# Side-chain swaps in a nanobody against an archaeal Roadblock/LAMTOR2 domain-containing protein

Target, an archaeal Roadblock/LAMTOR2 domain-containing protein: MWVTIAQQKLRSLMEDVMIGCGRWIEAIIIVSKDGSPMAYSANIDLEPDYVAAATSSIAGVTSSVLELLDSRGFDGIDIRLKEDRYLLLRSYESHYVVALTKPTPQLRFVNLALDACLSSGNEDV

Starting nanobody, numbered sequentially along the chain: ELQLVESGGGLVQAGGSLTVSCAASGFISSIDVMGWSRQAPGKERELVAGITSKGKADYADTVKGRFTISRDNAKNTLYLQMNSLKPEDTAMYYCARLGPGGVRENEPGDYWGQGTQVTVSG

Folding the sequences together gives this model.
Amino acid sequence: MWVTIAQQKLRSLMEDVMIGCGRWIEAIIIVSKDGSPMAYSANIDLEPDYVAAATSSIAGVTSSVLELLDSRGFDGIDIRLKEDRYLLLRSYESHYVVALTKPTPQLRFVNLALDACLSSGNEDV
Amino acid sequence: ELQLVESGGGLVQAGGSLTVSCAASGFISSIDVMGWSRQAPGKERELVAGITSKGKADYADTVKGRFTISRDNAKNTLYLQMNSLKPEDTAMYYCARLGPGGVRENEPGDYWGQGTQVTVSG
Repeated sequence: MWVTIAQQKLRSLMEDVMIGCGRWIEAIIIVSKDGSPMAYSANIDLEPDYVAAATSSIAGVTSSVLELLDSRGFDGIDIRLKEDRYLLLRSYESHYVVALTKPTPQLRFVNLALDACLSSGNEDV
Repeated sequence: ELQLVESGGGLVQAGGSLTVSCAASGFISSIDVMGWSRQAPGKERELVAGITSKGKADYADTVKGRFTISRDNAKNTLYLQMNSLKPEDTAMYYCARLGPGGVRENEPGDYWGQGTQVTVSG
């Protein structure tokens, strides 16, 4: 039951993001910083365990590179992909919210929706 | 139930300015992005501006620099200040809760009002 309650809170966060910007999202996954999948929704087949581990590693390597460059951490990671798609990674408490966009998203509005959900969730969760 | 009532539209000459308002009654959550869309005759609906409950705003490229969105949370009211208006801005303007996704602007789950007509004569 306790695992279900924690996952329900993160599933609700995912649903809120999809209310705000789901029109531009192909897949979304919430991962723990240790690489475990907590919730996901996708229009494509994905392997949640592998995706969670890989995206958590992207965040870790990014932090390591920034440390070597005497830079502070990151607020988020945006990767521009082929076909004008994006992989977006954002921190949320002890987790990452990772979204794969559809081609040619209205990225400014995607970022507004992410900001609305992740900032309010910090206050209400 | 959320209800949105737009007002302030009208006829204005090119280069002029106009502010439209949206009075909301009902619940708007802190995670909602509120905004304005417009639809010109024969065209698809276009998102033009969005704003979060904390006042962070962004705009479509077609209006950026000319339009300003703002919101008064105490009055539950949205505003769109439109400057340097062009005949191409002629449209029905809808206040909206910018809602859950699909690939097109007019998706299920969006809420919008009846709209207010803005006509820009050249």

Every structure and binding outcome here comes from a computed prediction, not from measurement.

## G50E

Taken alone, the G50E variant may well bind the target less tightly than the starting nanobody, by prediction. G50, in the binder's CDR2, grazes target F109 and L112, and with glutamate there no reliable complex emerges. A charged side chain probably fits poorly against these hydrophobic residues. The starting design remains the parent sequence, the best so far and the base for further swaps.

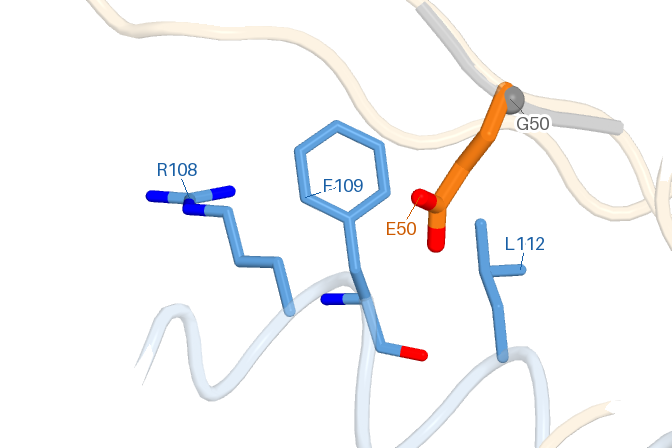
G50E laid onto the parent's pose, with the old residue in gray, the new one in orange and target R108, F109 and L112 in blue. In every panel, a dashed line is a polar contact in that particular model; the discussion ignores those that don't recur across predictions.

## G50R, L98P and E105R

Should G50R, L98P and E105R be adopted, the target is predicted to be held more weakly. The binder's placement becomes uncertain. In CDR3, E105R replaces the salt-bridge partner of target R23 with a like charge, and proline constrains the backbone near target G20 and R23. Arginine also adds bulk at binder position 50. Any of these could be responsible, and none is kept.

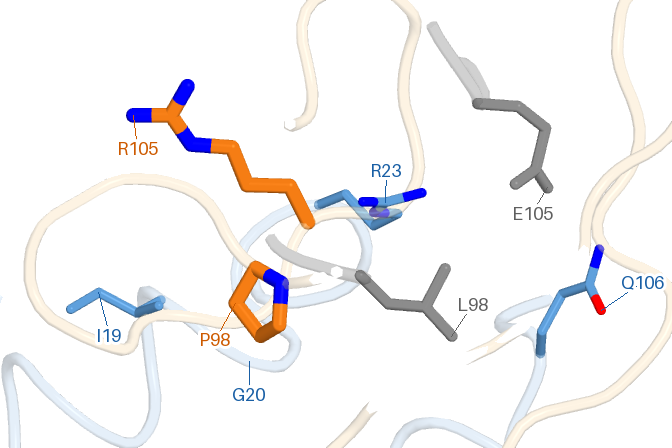
E105R and L98P laid onto the parent's pose, with target I19, G20, R23 and Q106.

## S30R

S30R in the binder is expected to raise affinity for the target. The CDR1 serine has no lasting contact, whereas arginine lies against target S120, so its longer reach plausibly helps. Elsewhere, binder L47 gains packing with target Q106, and binder D58 loses it with target L112. S30R joins the parent sequence.

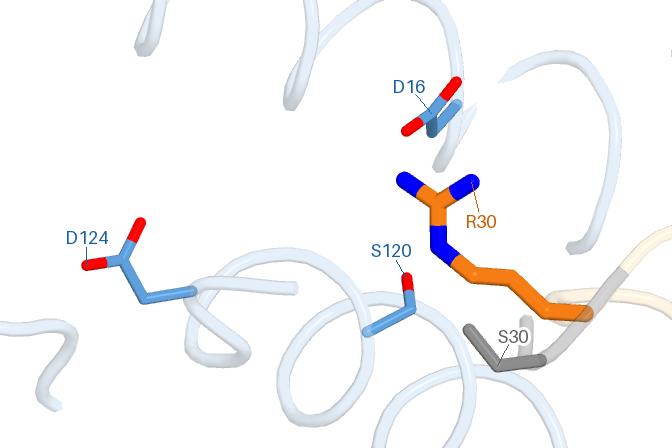
S30R beside target D16, S120 and D124.

## I31V, G50F and G101M

Introduced into the parent sequence, I31V, G50F and G101M produce a large loss in predicted binding, with no dependable pose. In the parent, I31 rests against target D16, I19 and C117, and G101 shares a backbone hydrogen bond with target I19. An aromatic ring at binder position 50 may crowd target F109 and L112, but the three effects cannot be separated. All are dropped.

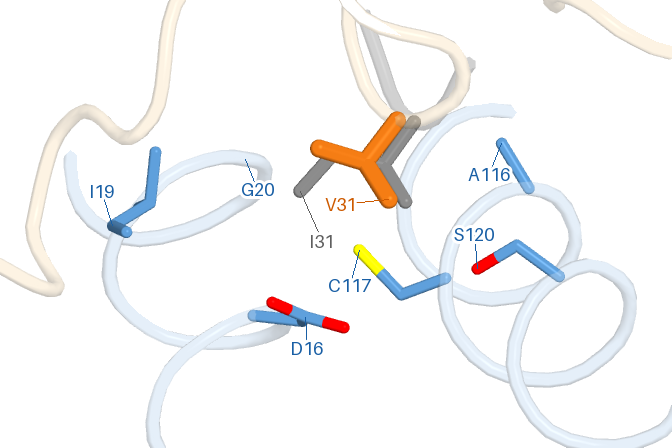
I31V laid onto the parent's pose, among target D16, I19, G20, A116, C117 and S120.

## I31L, G99I and G101V

The variant with I31L, G99I and G101V may well bind far less tightly than the parent sequence, as modelled. Binder G99 lightly touches target I19, G20, G22, R23 and W24. Replacing two CDR3 glycines with branched residues could keep the loop from lying so close, although no trustworthy complex is available to check this. The parent stands.

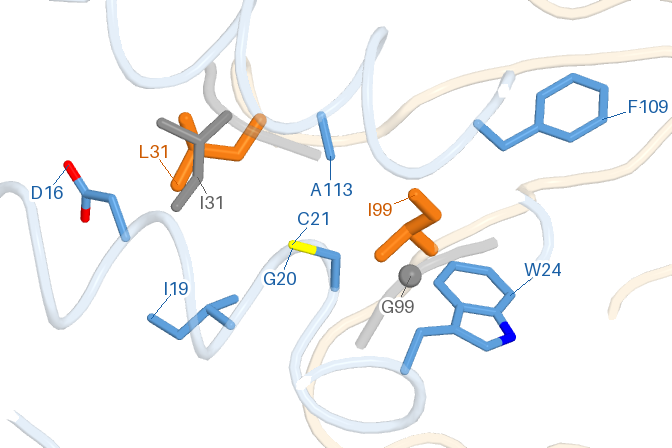
G99I and I31L with target D16, I19, G20, C21, W24, F109 and A113.

## T52Y, A57M and G99N

Should T52Y, A57M and G99N be adopted, the computed hold on the target becomes much weaker. In the parent, T52 sits against target L112 and A116, while A57 only brushes that leucine. The variant finds no settled position. Each swap enlarges a residue already near the target, so crowding is a reasonable guess. None carries forward.

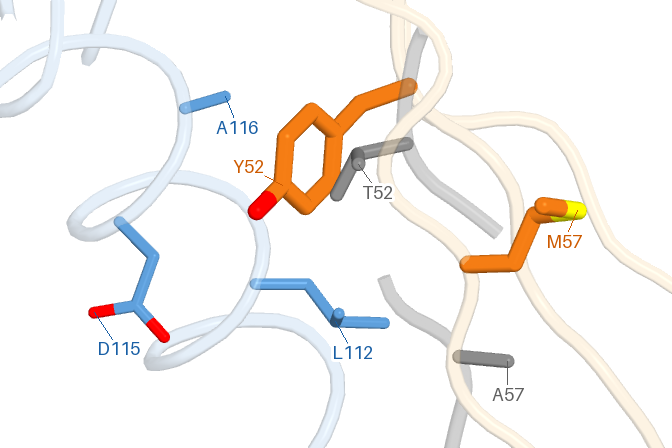
T52Y and A57M beside target L112, D115 and A116.

## G99S

G99S in the binder is expected to lower affinity for the target. Glycine's light contacts along the target stretch from I19 to W24 give way to faint ones with G20 and A113. Binder R30 trades its packing on target S120 for a salt bridge with E123, and binder I31 loses target C117. Even a small side chain seems to disturb the fit, so the parent keeps G99.

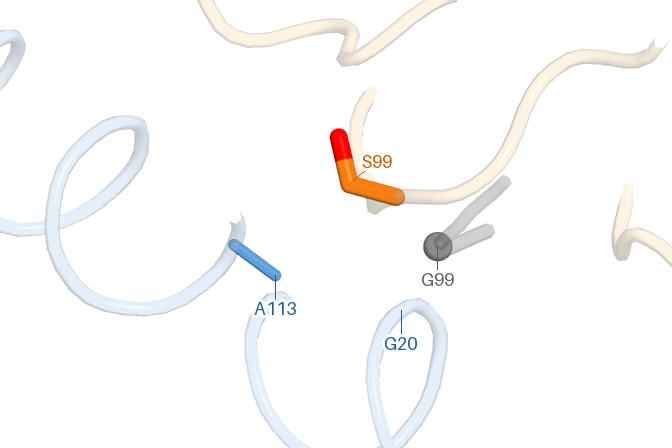
G99S near target G20 and A113, with the parent laid onto the variant's pose.

## L98I, P100A and G101P

Introduced into the parent sequence, L98I, P100A and G101P produce a gain in predicted binding. Binder I98 keeps leucine's backbone hydrogen bond to target R23 and adds hydrophobic packing against W24 and F109. A100, like the proline before it, touches the target only lightly. Binder P101 rests on target G22, replacing glycine's backbone bond to I19.

The binder's unchanged G99 now forms backbone-to-backbone hydrogen bonds with target G22 and R23, which suggests that moving the proline reshapes the loop favorably. Binder R30 and V33 lose their packing on target S120 and L112, respectively. No single swap can take the credit, and all three enter the parent sequence.

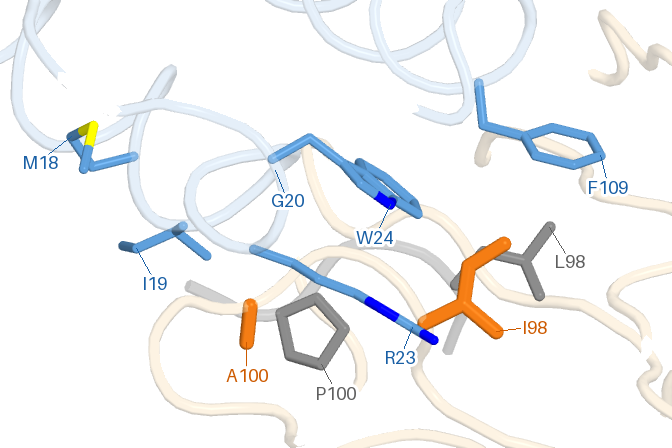
P100A and L98I with target M18, I19, G20, R23, W24 and F109.

## D58I, A100R and P101G

The variant carrying D58I, A100R and P101G is predicted to bind far less tightly than the parent sequence, and it cannot be placed with confidence. D58I removes an acid lying against target R108, A100R brings a positive charge near target R23, and P101G removes the ring resting on target G22. Poorer charge matching and a looser loop are both plausible causes. The parent is unchanged.

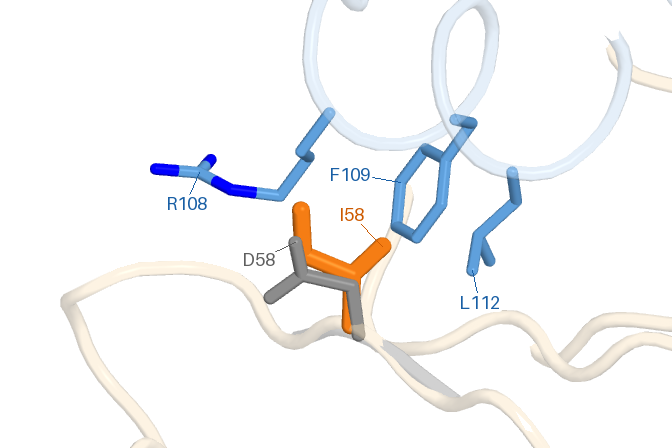
D58I laid onto the parent's pose, beside target R108, F109 and L112.

## R30S, G50R and D58N

Should R30S, G50R and D58N be adopted, the target is expected to be held much more weakly. Binder R30 now only skims target D16, A116 and S120, so its reversion removes little direct contact. Suspicion falls more on the bulk at binder position 50 and the lost negative charge beside target R108, but there is no reliable pose to confirm either. The swaps are discarded.

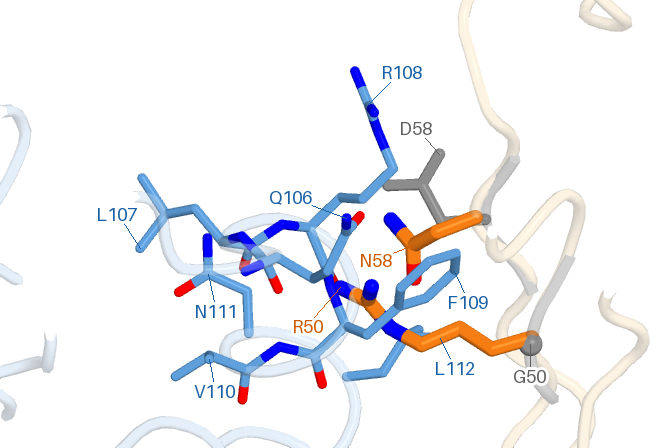
D58N and G50R laid onto the parent's pose, along target Q106 through L112.

## I98Y

I98Y in the binder is expected to lower affinity sharply. Isoleucine fits against target W24 and F109 while its backbone bonds to R23, and tyrosine leaves no well-defined complex. The site apparently accepts an aliphatic side chain, leucine or isoleucine, more readily than a larger ring with a polar tip. I98 stays.

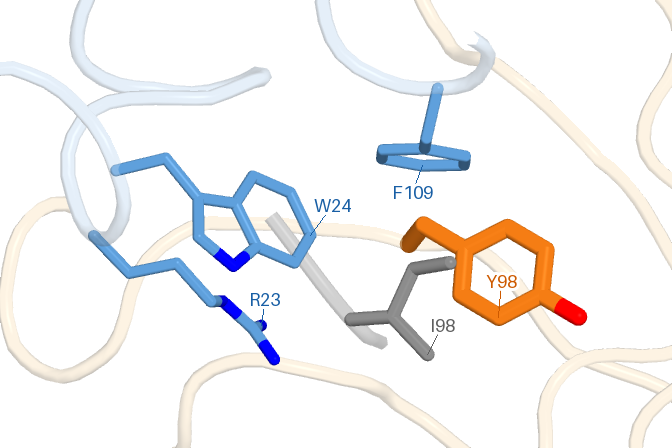
I98Y beside target R23, W24 and F109.

## T52S, A57K and Y59A

Introduced into the parent sequence, T52S, A57K and Y59A produce a loss in computed binding. Threonine packs against target L112 and A116, whereas serine, a methyl group smaller, merely grazes L112. Binder position 57 still brushes that leucine, and position 59 keeps its backbone hydrogen bond to target R108. Thinner packing at 52 is the most visible candidate cause, even though binder V33 regains target L112. The variant is set aside.

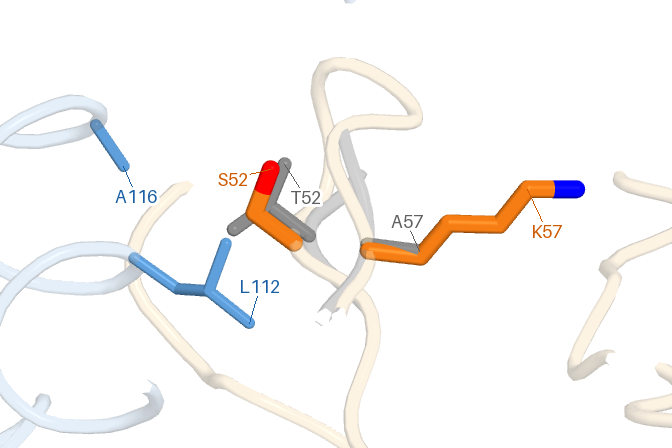
T52S and A57K beside target L112 and A116.

## G109Y

Taken alone, the binder's G109Y swap may well weaken binding relative to the parent sequence, by prediction. Tyrosine turns a glancing CDR3 contact with target R23 into packing. Binder V33 gains target L112, while binder K56 loses target D115. These contacts do not clearly explain the decline. The parent keeps glycine.

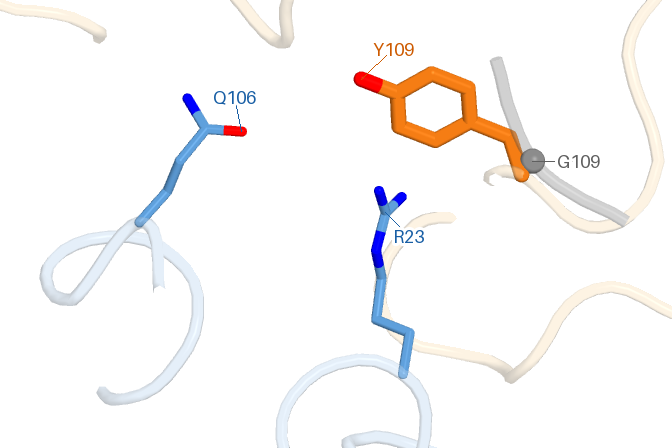
Binder G109Y beside target R23 and Q106.

## I31A

Should I31A be adopted, the target is predicted to be held more tightly. Alanine gives up target C117 but still meets D16 and I19. Its CDR1 neighbors S29 and D32 now also pack against target I19, suggesting that a smaller side chain lets the loop settle closer. Farther away, binder E105 gains packing with target R23, and binder K56 loses it with target D115. I31A joins the parent sequence.

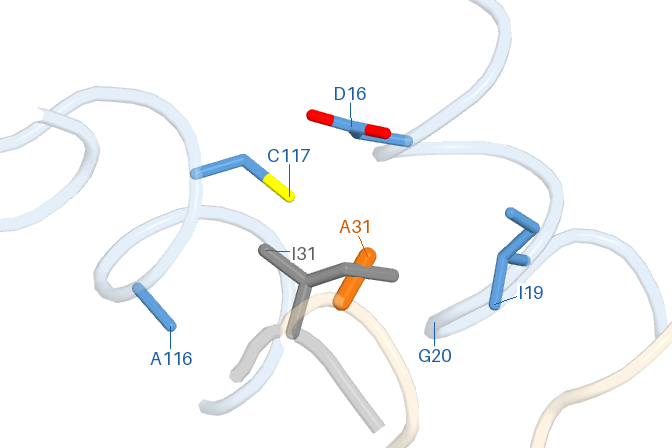
I31A among target D16, I19, G20, A116 and C117.

## G50S, K54S and Y59F

G50S, K54S and Y59F in the binder are expected to lower affinity greatly, and no convincing pose remains. In the parent, K54 only skirts target S120, G121 and N122, and Y59 bonds to target R108 through its backbone, which phenylalanine could also do. That points tentatively to G50S, in line with the other replacements of this glycine. None is retained.

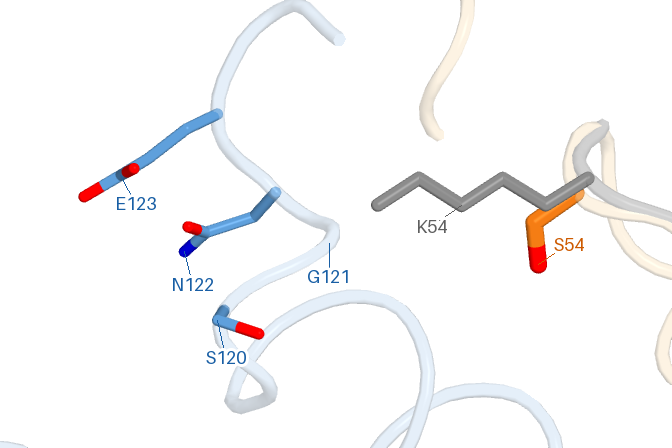
K54S laid onto the parent's pose, near target S120, G121, N122 and E123.

## D58F

Introduced into the parent sequence, D58F produces a large loss in predicted binding. In this parent, D58 both packs against target R108 and forms a salt bridge with it, while the variant has no clear binding mode. Phenylalanine removes the charge and adds bulk. Variants with isoleucine or the similarly sized asparagine also fare poorly, which hints that charge matters, though both carry other swaps. D58 stays.

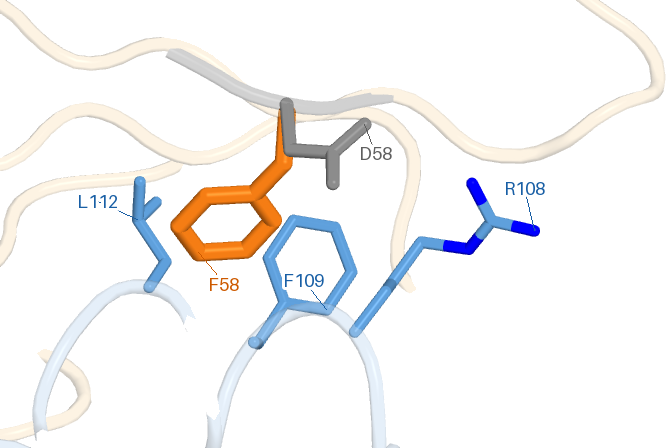
D58F laid onto the parent's pose, beside target R108, F109 and L112.

## S30R, I31A, L98I, P100A and G101P together

The best design overall carries these five swaps. It is predicted to bind far better than the starting nanobody, with a confidently modelled interface.

Its sequence: ELQLVESGGGLVQAGGSLTVSCAASGFISRADVMGWSRQAPGKERELVAGITSKGKADYADTVKGRFTISRDNAKNTLYLQMNSLKPEDTAMYYCARIGAPGVRENEPGDYWGQGTQVTVSG

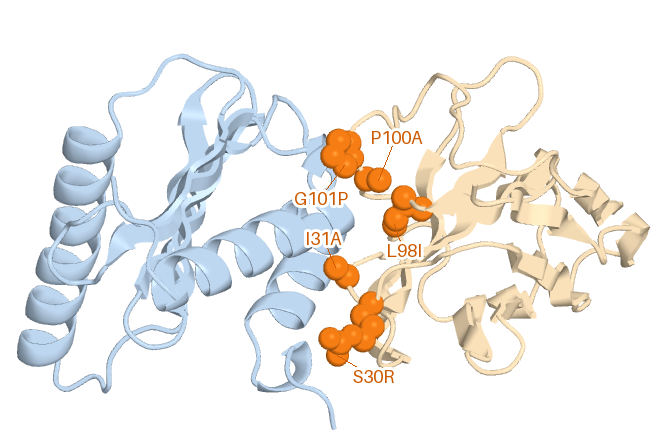
The whole complex, with the target in pale blue, the binder in pale orange and the side chains that differ from the start as orange spheres.

## What this target wants from a binder

The predictions favor loops that lie close along the target from D16 to W24. In CDR1, that means a small residue at 31, with S29, A31 and D32 gathered around target I19. In CDR3, it means aliphatic I98 against target F109 and glycine at 99, bonded to the backbone of target G22 and R23. Binder P101 covers target M18 and G22, while V103 and E105 meet target R23. The gain from L98I, P100A and G101P is supported only as a set. Arginine is favored at binder position 30, although its packing does not persist.

On the target's hydrophobic surface, the favored side chains are of moderate size: binder L47 against W24 and F109, binder V33 against A113, and binder T52 against L112 and A116. Target R108 appears to want acidic partners, supplied by binder D58 and D61, alongside the backbone bond from binder Y59.

The predictions disfavor replacing binder G50 or G99, since every variant that does so falls behind, although only G50E and G99S are tested alone. They also argue against tyrosine at binder positions 98 and 109, and against giving up the acid at 58.